Mutating a nanobody against a Sphingobacteriaceae sensory transduction regulator

Target, a sensory transduction regulator from Sphingobacteriaceae: MAKSATSKAHQKQLELIYNYLEEDGWSMAVQPPDTDNPYHRITADIDAEDDDSEVLWKIELSLMPITAANLTDVSIIQCFIPLANKFTTLLKPELFEMLVKINTNLPIVGFGFMDEFNLLYYKHNLMLPNNFTDTDGLILSESLAMIAYLISTFTTPIVQVATGLKTMRDSIAQMQHNNSFS

Starting nanobody, numbered sequentially along the chain: QVQLQESGGGLVQAGDSLRLSCAASGRTSSINIMGWFRQAPGKEREFVAGIKRFSENAHYADFVKGRFTISRDNVKNTVYLQMNSLKPEDTAVYYCAAGKRFRFGTPAESVNYWGQGTQVTVSS

Backbone model:
Amino acid sequence: MAKSATSKAHQKQLELIYNYLEEDGWSMAVQPPDTDNPYHRITADIDAEDDDSEVLWKIELSLMPITAANLTDVSIIQCFIPLANKFTTLLKPELFEMLVKINTNLPIVGFGFMDEFNLLYYKHNLMLPNNFTDTDGLILSESLAMIAYLISTFTTPIVQVATGLKTMRDSIAQMQHNNSFS
Amino acid sequence: QVQLQESGGGLVQAGDSLRLSCAASGRTSSINIMGWFRQAPGKEREFVAGIKRFSENAHYADFVKGRFTISRDNVKNTVYLQMNSLKPEDTAVYYCAAGKRFRFGTPAESVNYWGQGTQVTVSS
């Protein structure tokens, strides 16, 4: 059984977040520490319908292990979603330019790429008070809803550009025509 | 828990207009689409219109043909269905619908919450 690197205070904060989000209608699960990730995490499921097929993603929430000496009465919550990692063809210059263009126009940012894992992801960090209230829960739940919208909207266009199925110009023009990009 | 309250139904003449409203209350943060379905007597409930929460993108059934417009007021958590050029075949109970996914299926696979319905009757 892997020893948790997550403090007891952070574990309690995650429990409060879990309960709030579950009551708010998110499908929640606990992810205990393991050999690859020593931190306690929770996940919220997203049912995304990008085409006629059902796509399920998991938003992973964790508290960043920044000491209290560096922050006053707040914690940083990381929302992380792995999106795609099995690329038979990968056009990195096109992908990276596309990520910059997409991220520039997002209300909360953003998409990224981890070269070591060949992984397209979305990550967003929030600061919330250590004394978690319903207002903090509302902010987090609304943030998750926005993240779900952004990944459902932009993941396929990004992957199509990354794999050469569409040019960046054509992908952006299509999104502008659909009123999902300015 | 999400609760949907429709209003605005009634009896009108063919060619008239009518505006339906649906107010959502409760914990709505996981709701990504709202919209309208209708059910005529003896028929299955059918999709009319839907609008995504974070987008002005609206989706309409083919039979609408530009006669209906869906809109959303995010401050009031309310969606509207403006129905113009009403026909007798539009007579139905109209149901507000809310979903956690980003589109409704047909017939109604993705609807998580329903309103109680409001009657629209269009006389010839």

All structures and binding effects here were computed rather than measured, so they may be mistaken.

1. The first candidate carried S29Q in CDR1, where the serine rested against target Ser141 and hydrogen-bonded to Glu142. It was expected to be a weaker binder than the starting design, which remained the current lead. Its pose was uncertain, but glutamine may have been too long for a spot where a small hydroxyl already reached the target helix.

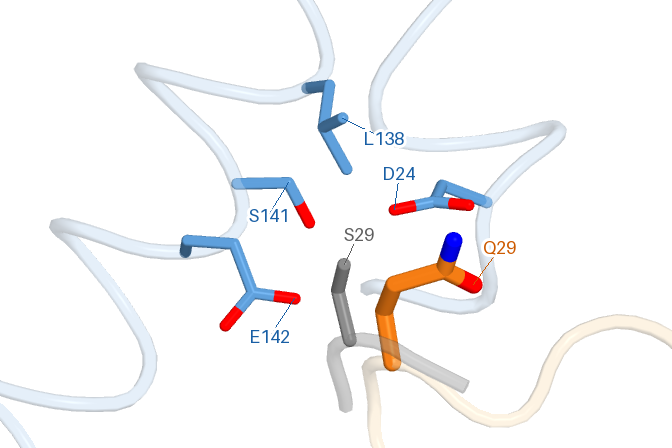
S29Q, with the old side chain in gray, the new one in orange, and target Asp24, Leu138, Ser141 and Glu142 in blue. Only one of the repeated predictions is pictured each time, with dashes for its possible hydrogen bonds; the text goes by what most predictions agree on, which may be fewer bonds.

2. R27Y replaced a CDR1 arginine that lay along target Tyr20, Glu23 and Asp24, forming salt bridges with the acids and a hydrogen bond to the Tyr20 backbone. The mutation was predicted to be damaging. No reliable pose emerged, though losing a positive charge beside an acidic patch was a likely cause.

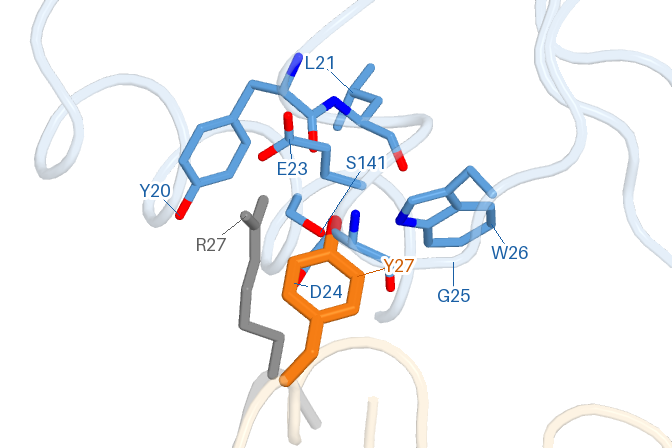
R27Y superimposed on the earlier pose, near target Tyr20, Glu23 and Asp24.

3. R27N+R103N changed that same arginine along with one in CDR3 that formed a salt bridge with target Glu49. A weaker binder was expected. Neither asparagine could be placed with confidence. Short, neutral side chains presumably could not replace the charge pairing, but the cost of each mutation was not separable.

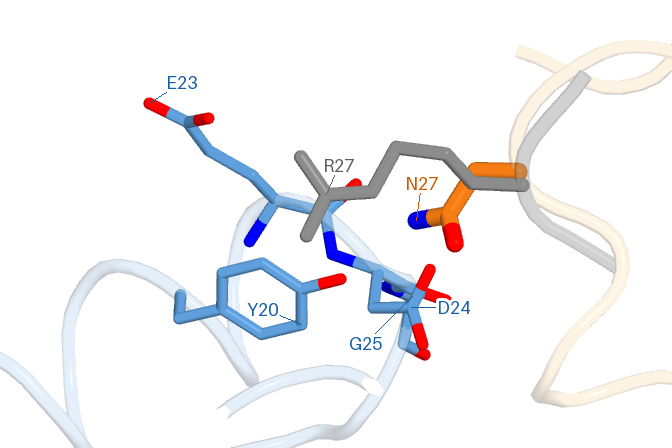
R27N overlaid on the earlier pose, with target Tyr20, Glu23, Asp24 and Gly25.

4. In CDR2, F54L removed a ring that sat against target Ala145, Met146 and Tyr149. This was predicted to be damaging. The new contacts were uncertain; leucine kept the hydrophobic character but perhaps covered this helical surface less well than a broad, flat ring.

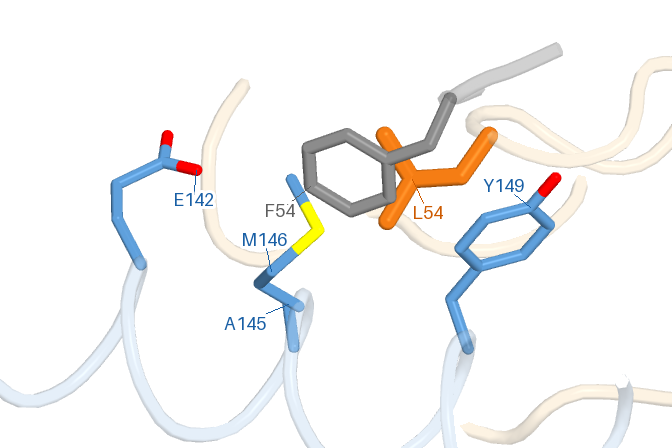
F54L beside target Glu142, Ala145, Met146 and Tyr149.

5. S30Y altered a CDR1 serine that hydrogen-bonded to the backbone of target Asp24 and touched Gly25 and Trp26. It was predicted to be tolerated, with no gain, so the current lead stayed. Without a dependable pose, it was unclear how so much extra bulk was accommodated.

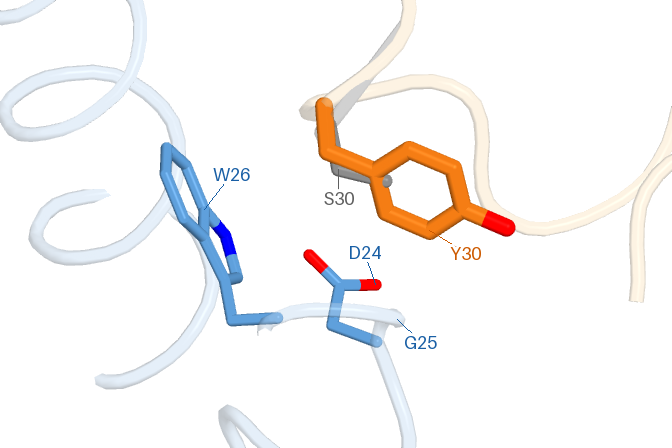
S30Y with target Asp24, Gly25 and Trp26.

6. F54K put lysine in place of the phenylalanine covering target Ala145, Met146 and Tyr149. This candidate was expected to be a weaker binder. Its geometry was unresolved, but a flexible, charged side chain was probably a poor match for a largely nonpolar patch.

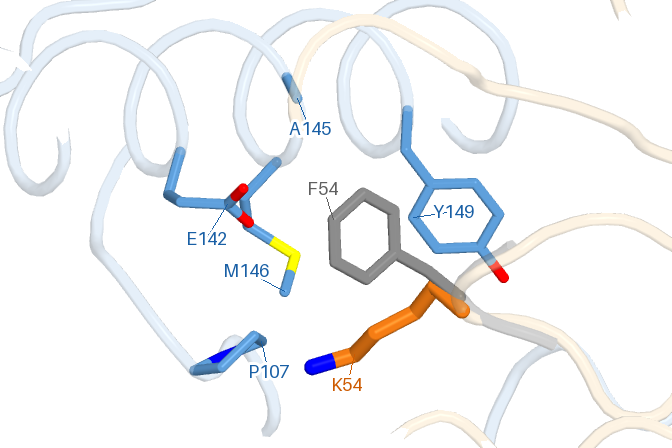
F54K laid onto the earlier pose, near target Glu142, Ala145, Met146 and Tyr149.

7. S55A removed the hydroxyl from a CDR2 serine that only grazed target Tyr149. Predicted binding was about the same, and the mutation was not kept. Alanine grazed the same tyrosine, while binder Asn57 lost its hydrogen bond to the backbone of target Asn178. Neither that bond nor the hydroxyl seemed to matter much.

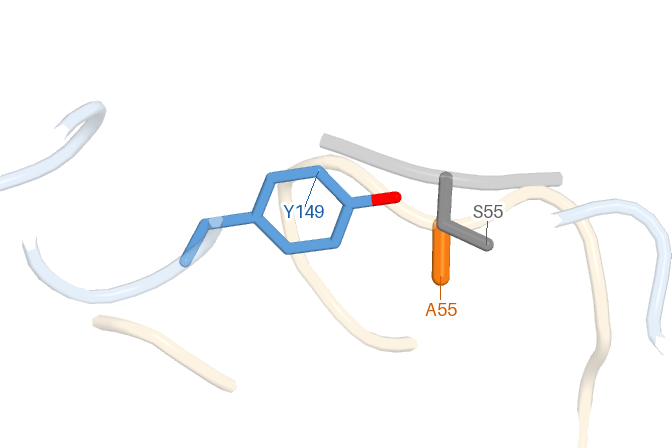
S55A next to target Tyr149.

8. R27L+S29L replaced both the arginine contacting target Tyr20, Glu23 and Asp24 and the serine contacting target Ser141 and Glu142. Together they were predicted to be damaging. The complex could not be modelled confidently. Leucine side chains offer neither charge nor hydrogen bonds, which may explain the result, though either mutation could have been responsible.

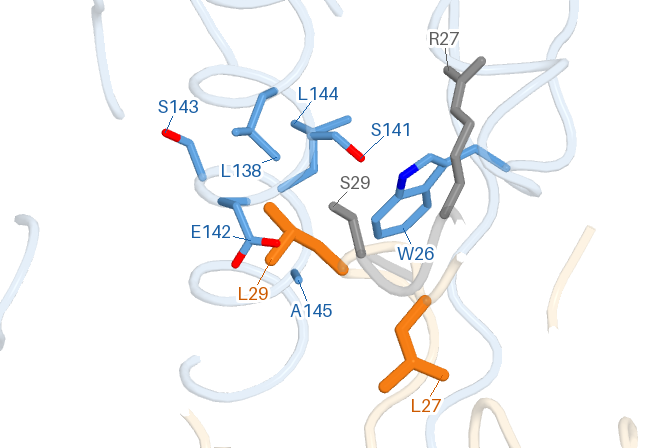
R27L+S29L superimposed on the earlier pose, with target Trp26, Leu138, Ser141 and Glu142.

9. With F54P, proline replaced the CDR2 ring lying on target Ala145, Met146 and Tyr149. The expectation was a weaker binder. No trustworthy pose was available. Proline might have distorted the loop, but since leucine and lysine also fared worse, loss of the aromatic surface was the simpler explanation.

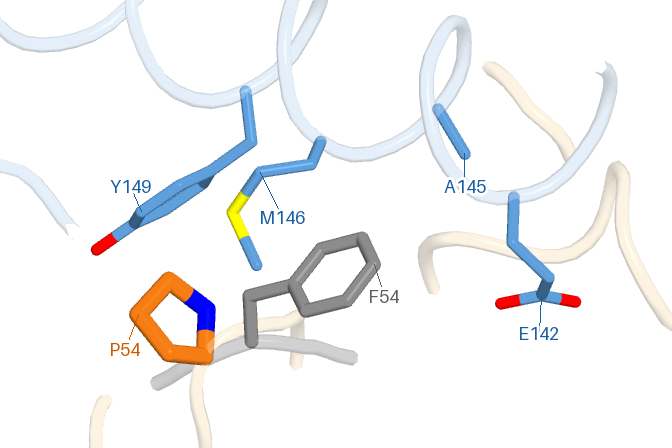
F54P overlaid on the earlier pose, beside target Glu142, Ala145, Met146 and Tyr149.

10. F102V changed a CDR3 phenylalanine that contacted target Ala48, Ala148, Tyr149 and Ser152. It was predicted to be advantageous, and this candidate became the current lead. Valine gave up target Tyr149, picked up Glu49 and kept the other contacts. A compact, branched side chain may have fitted better between the target's Ala48 loop and the neighboring helix.

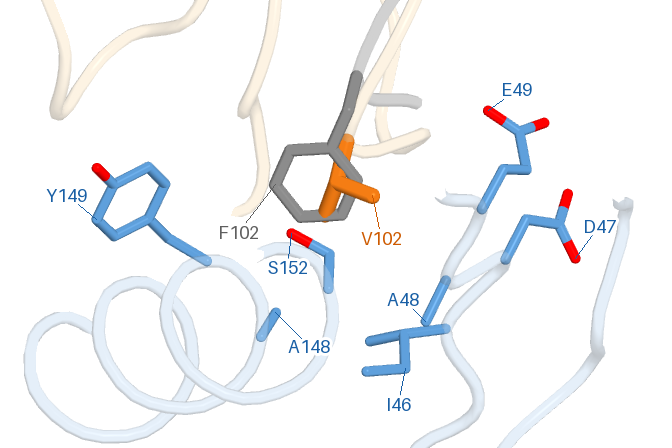
F102V among target Asp47, Ala48, Glu49, Ala148, Tyr149 and Ser152.

11. N32L, added on top of F102V, replaced a CDR1 asparagine that made only glancing contact with target Ala145 and Ala148. The candidate was expected to be a much stronger binder and took over as the current lead. Leucine settled against both alanines. Their methyl groups offer an amide no hydrogen-bonding partner, so covering them with a hydrophobic side chain probably accounted for the gain.

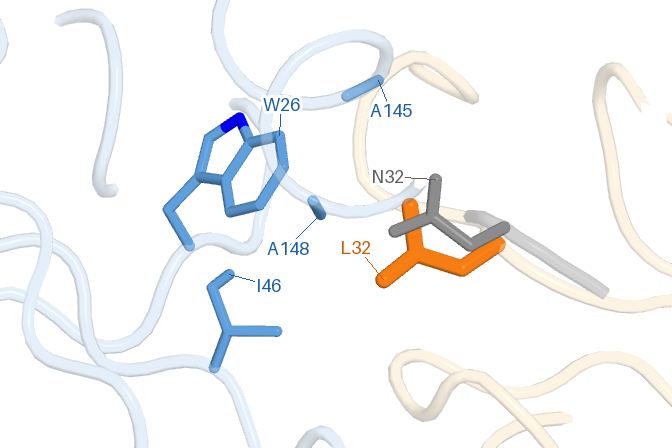
N32L with target Trp26, Ile46, Ala145 and Ala148.

12. S110K+V111Y changed adjacent CDR3 residues, neither in consistent contact with the target. The pair was predicted to be advantageous and joined F102V and N32L in the current lead. Lys110 formed a salt bridge with target Glu49, while Tyr111 found no lasting partner. Binder Val102 also firmed up its contact with target Ala148, and binder Arg103 gained a hydrogen bond to the backbone of target Ala48. The added charge plausibly suited this acidic loop, but neither mutation was tested alone.

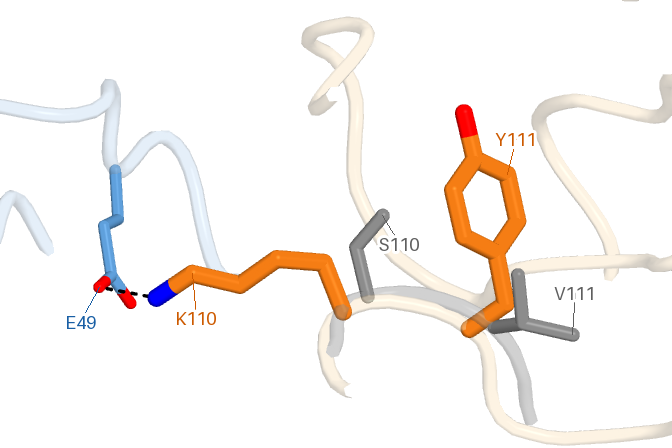
S110K+V111Y with target Glu49.

13. G105S added a side chain to a CDR3 glycine with no persistent target contact. It was predicted to be tolerated, without displacing the current lead. Serine likewise stayed off the target. Binder Arg103 gained contact with target Asp50 while binder Leu32 lost contact with target Ala148, shifts that may have been minor or offsetting.

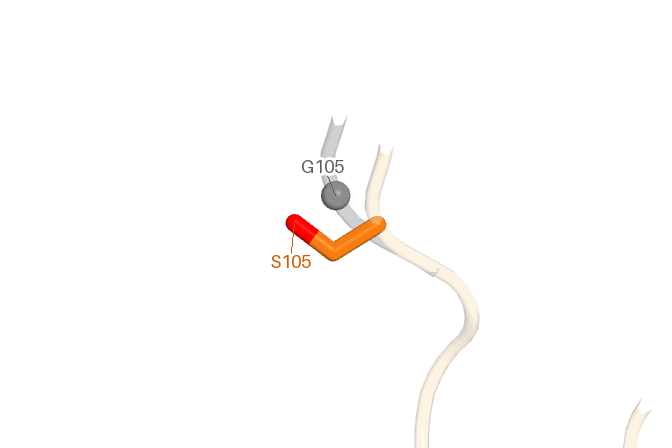
G105S, with no target residue near enough to be drawn.

14. V102T changed the valine that, in the current lead, nestled against target Ala48, Ala148 and Ser152 and shared a backbone-to-backbone hydrogen bond with Asp47. The candidate was expected to bind about as well, and valine stayed. Threonine kept that bond and the Ala148 and Ser152 contacts but lost Ala48, as did the hydrogen bond from binder Arg103. Because threonine resembles valine in shape, size seemed more important here than strict hydrophobicity.

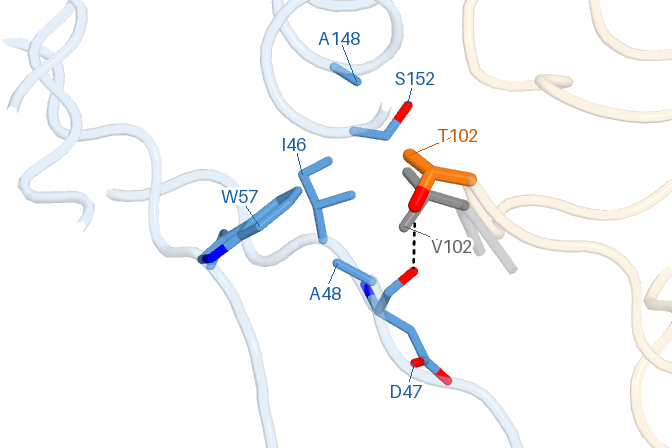
V102T among target Asp47, Ala48, Ala148 and Ser152.

15. N57E replaced the CDR2 asparagine that hydrogen-bonded to the backbone of target Asn178. The predicted effect was neutral, so it was not carried forward. Glutamate made no stable target contact, suggesting, as S55A had, that this hydrogen bond was dispensable.

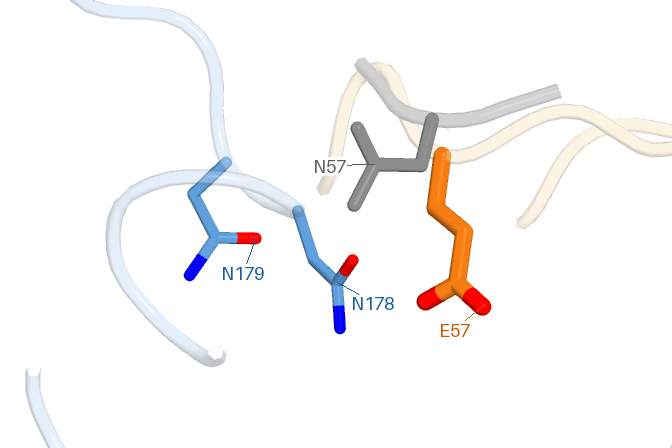
N57E near target Asn178 and Asn179.

16. R53K exchanged the CDR2 arginine that formed a salt bridge with target Glu142. This swap was predicted to be tolerated, leaving the current lead unchanged. Lysine preserved the salt bridge and also touched target Ala145. Either positive side chain apparently served, although no uncharged one was tried.

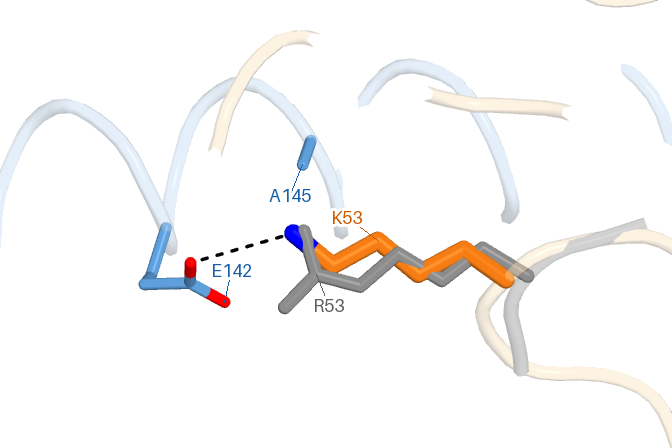
R53K with target Glu142 and Ala145.

17. R27Y was tried again, now on the current lead, where the arginine still paired with target Glu23 and Asp24 and hydrogen-bonded to the Tyr20 backbone. It was predicted to be severely damaging and was dropped. Tyrosine merely rested against target Asp24. Binder Leu32 also lost contact with target Ala148, and binder Arg103 lost its hydrogen bond to target Ala48, suggesting that the arginine had helped seat the wider interface.

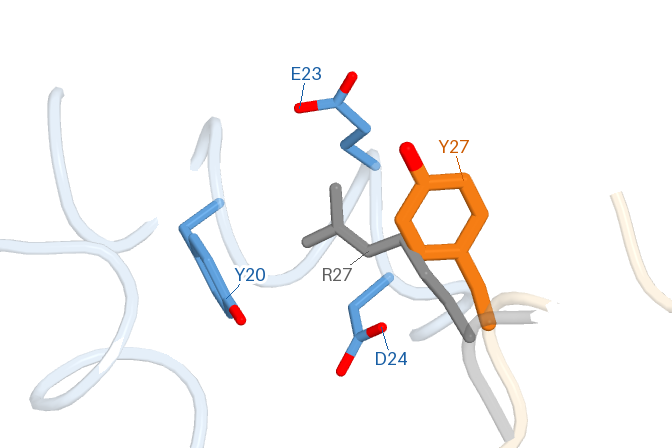
R27Y beside target Tyr20, Glu23 and Asp24.

The best design overall carried N32L+F102V+S110K+V111Y, had a confidently modelled interface, and was expected to be a much stronger binder than the start: QVQLQESGGGLVQAGDSLRLSCAASGRTSSILIMGWFRQAPGKEREFVAGIKRFSENAHYADFVKGRFTISRDNVKNTVYLQMNSLKPEDTAVYYCAAGKRVRFGTPAEKYNYWGQGTQVTVSS

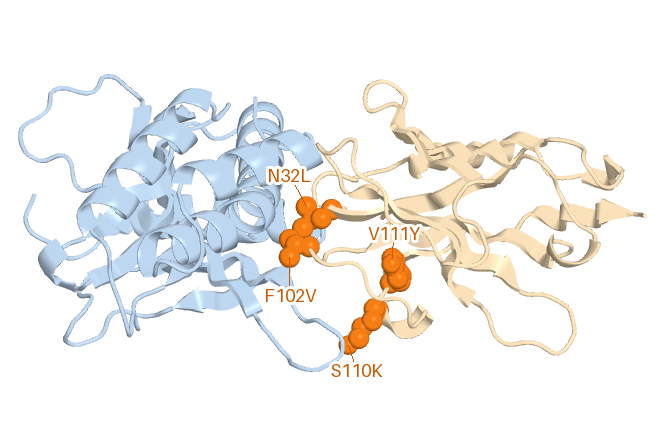
The final complex, with the target in pale blue, the binder in pale orange and the side chains that differ from the start as orange spheres.

The predictions favored a binder that covered the target helix from Ala145 to Ser152 with well-fitted hydrophobic side chains. That meant leucine at binder position 32 against target Ala145 and Ala148, the largest predicted gain, and phenylalanine at 54 against target Ala145, Met146 and Tyr149. Position 102 did better with something compact and branched, with valine and threonine about equal.

Around that patch, the predictions favored positive charges facing the target's acids. The clearest case was binder Arg27 against Glu23 and Asp24. Arginine or lysine at 53 paired with target Glu142, while binder Arg101 and Lys110 met target Asp47 and Glu49, although their individual contributions were never isolated. Serine was preferred at 29, beside target Ser141 and Glu142.

The changes to avoid, on these predictions, were removing the arginine at 27, lengthening 29 to glutamine, and trading the ring at 54 for leucine, lysine or proline. Binder positions 30, 55, 57 and 105 each accepted the one substitution tried, with no predicted benefit.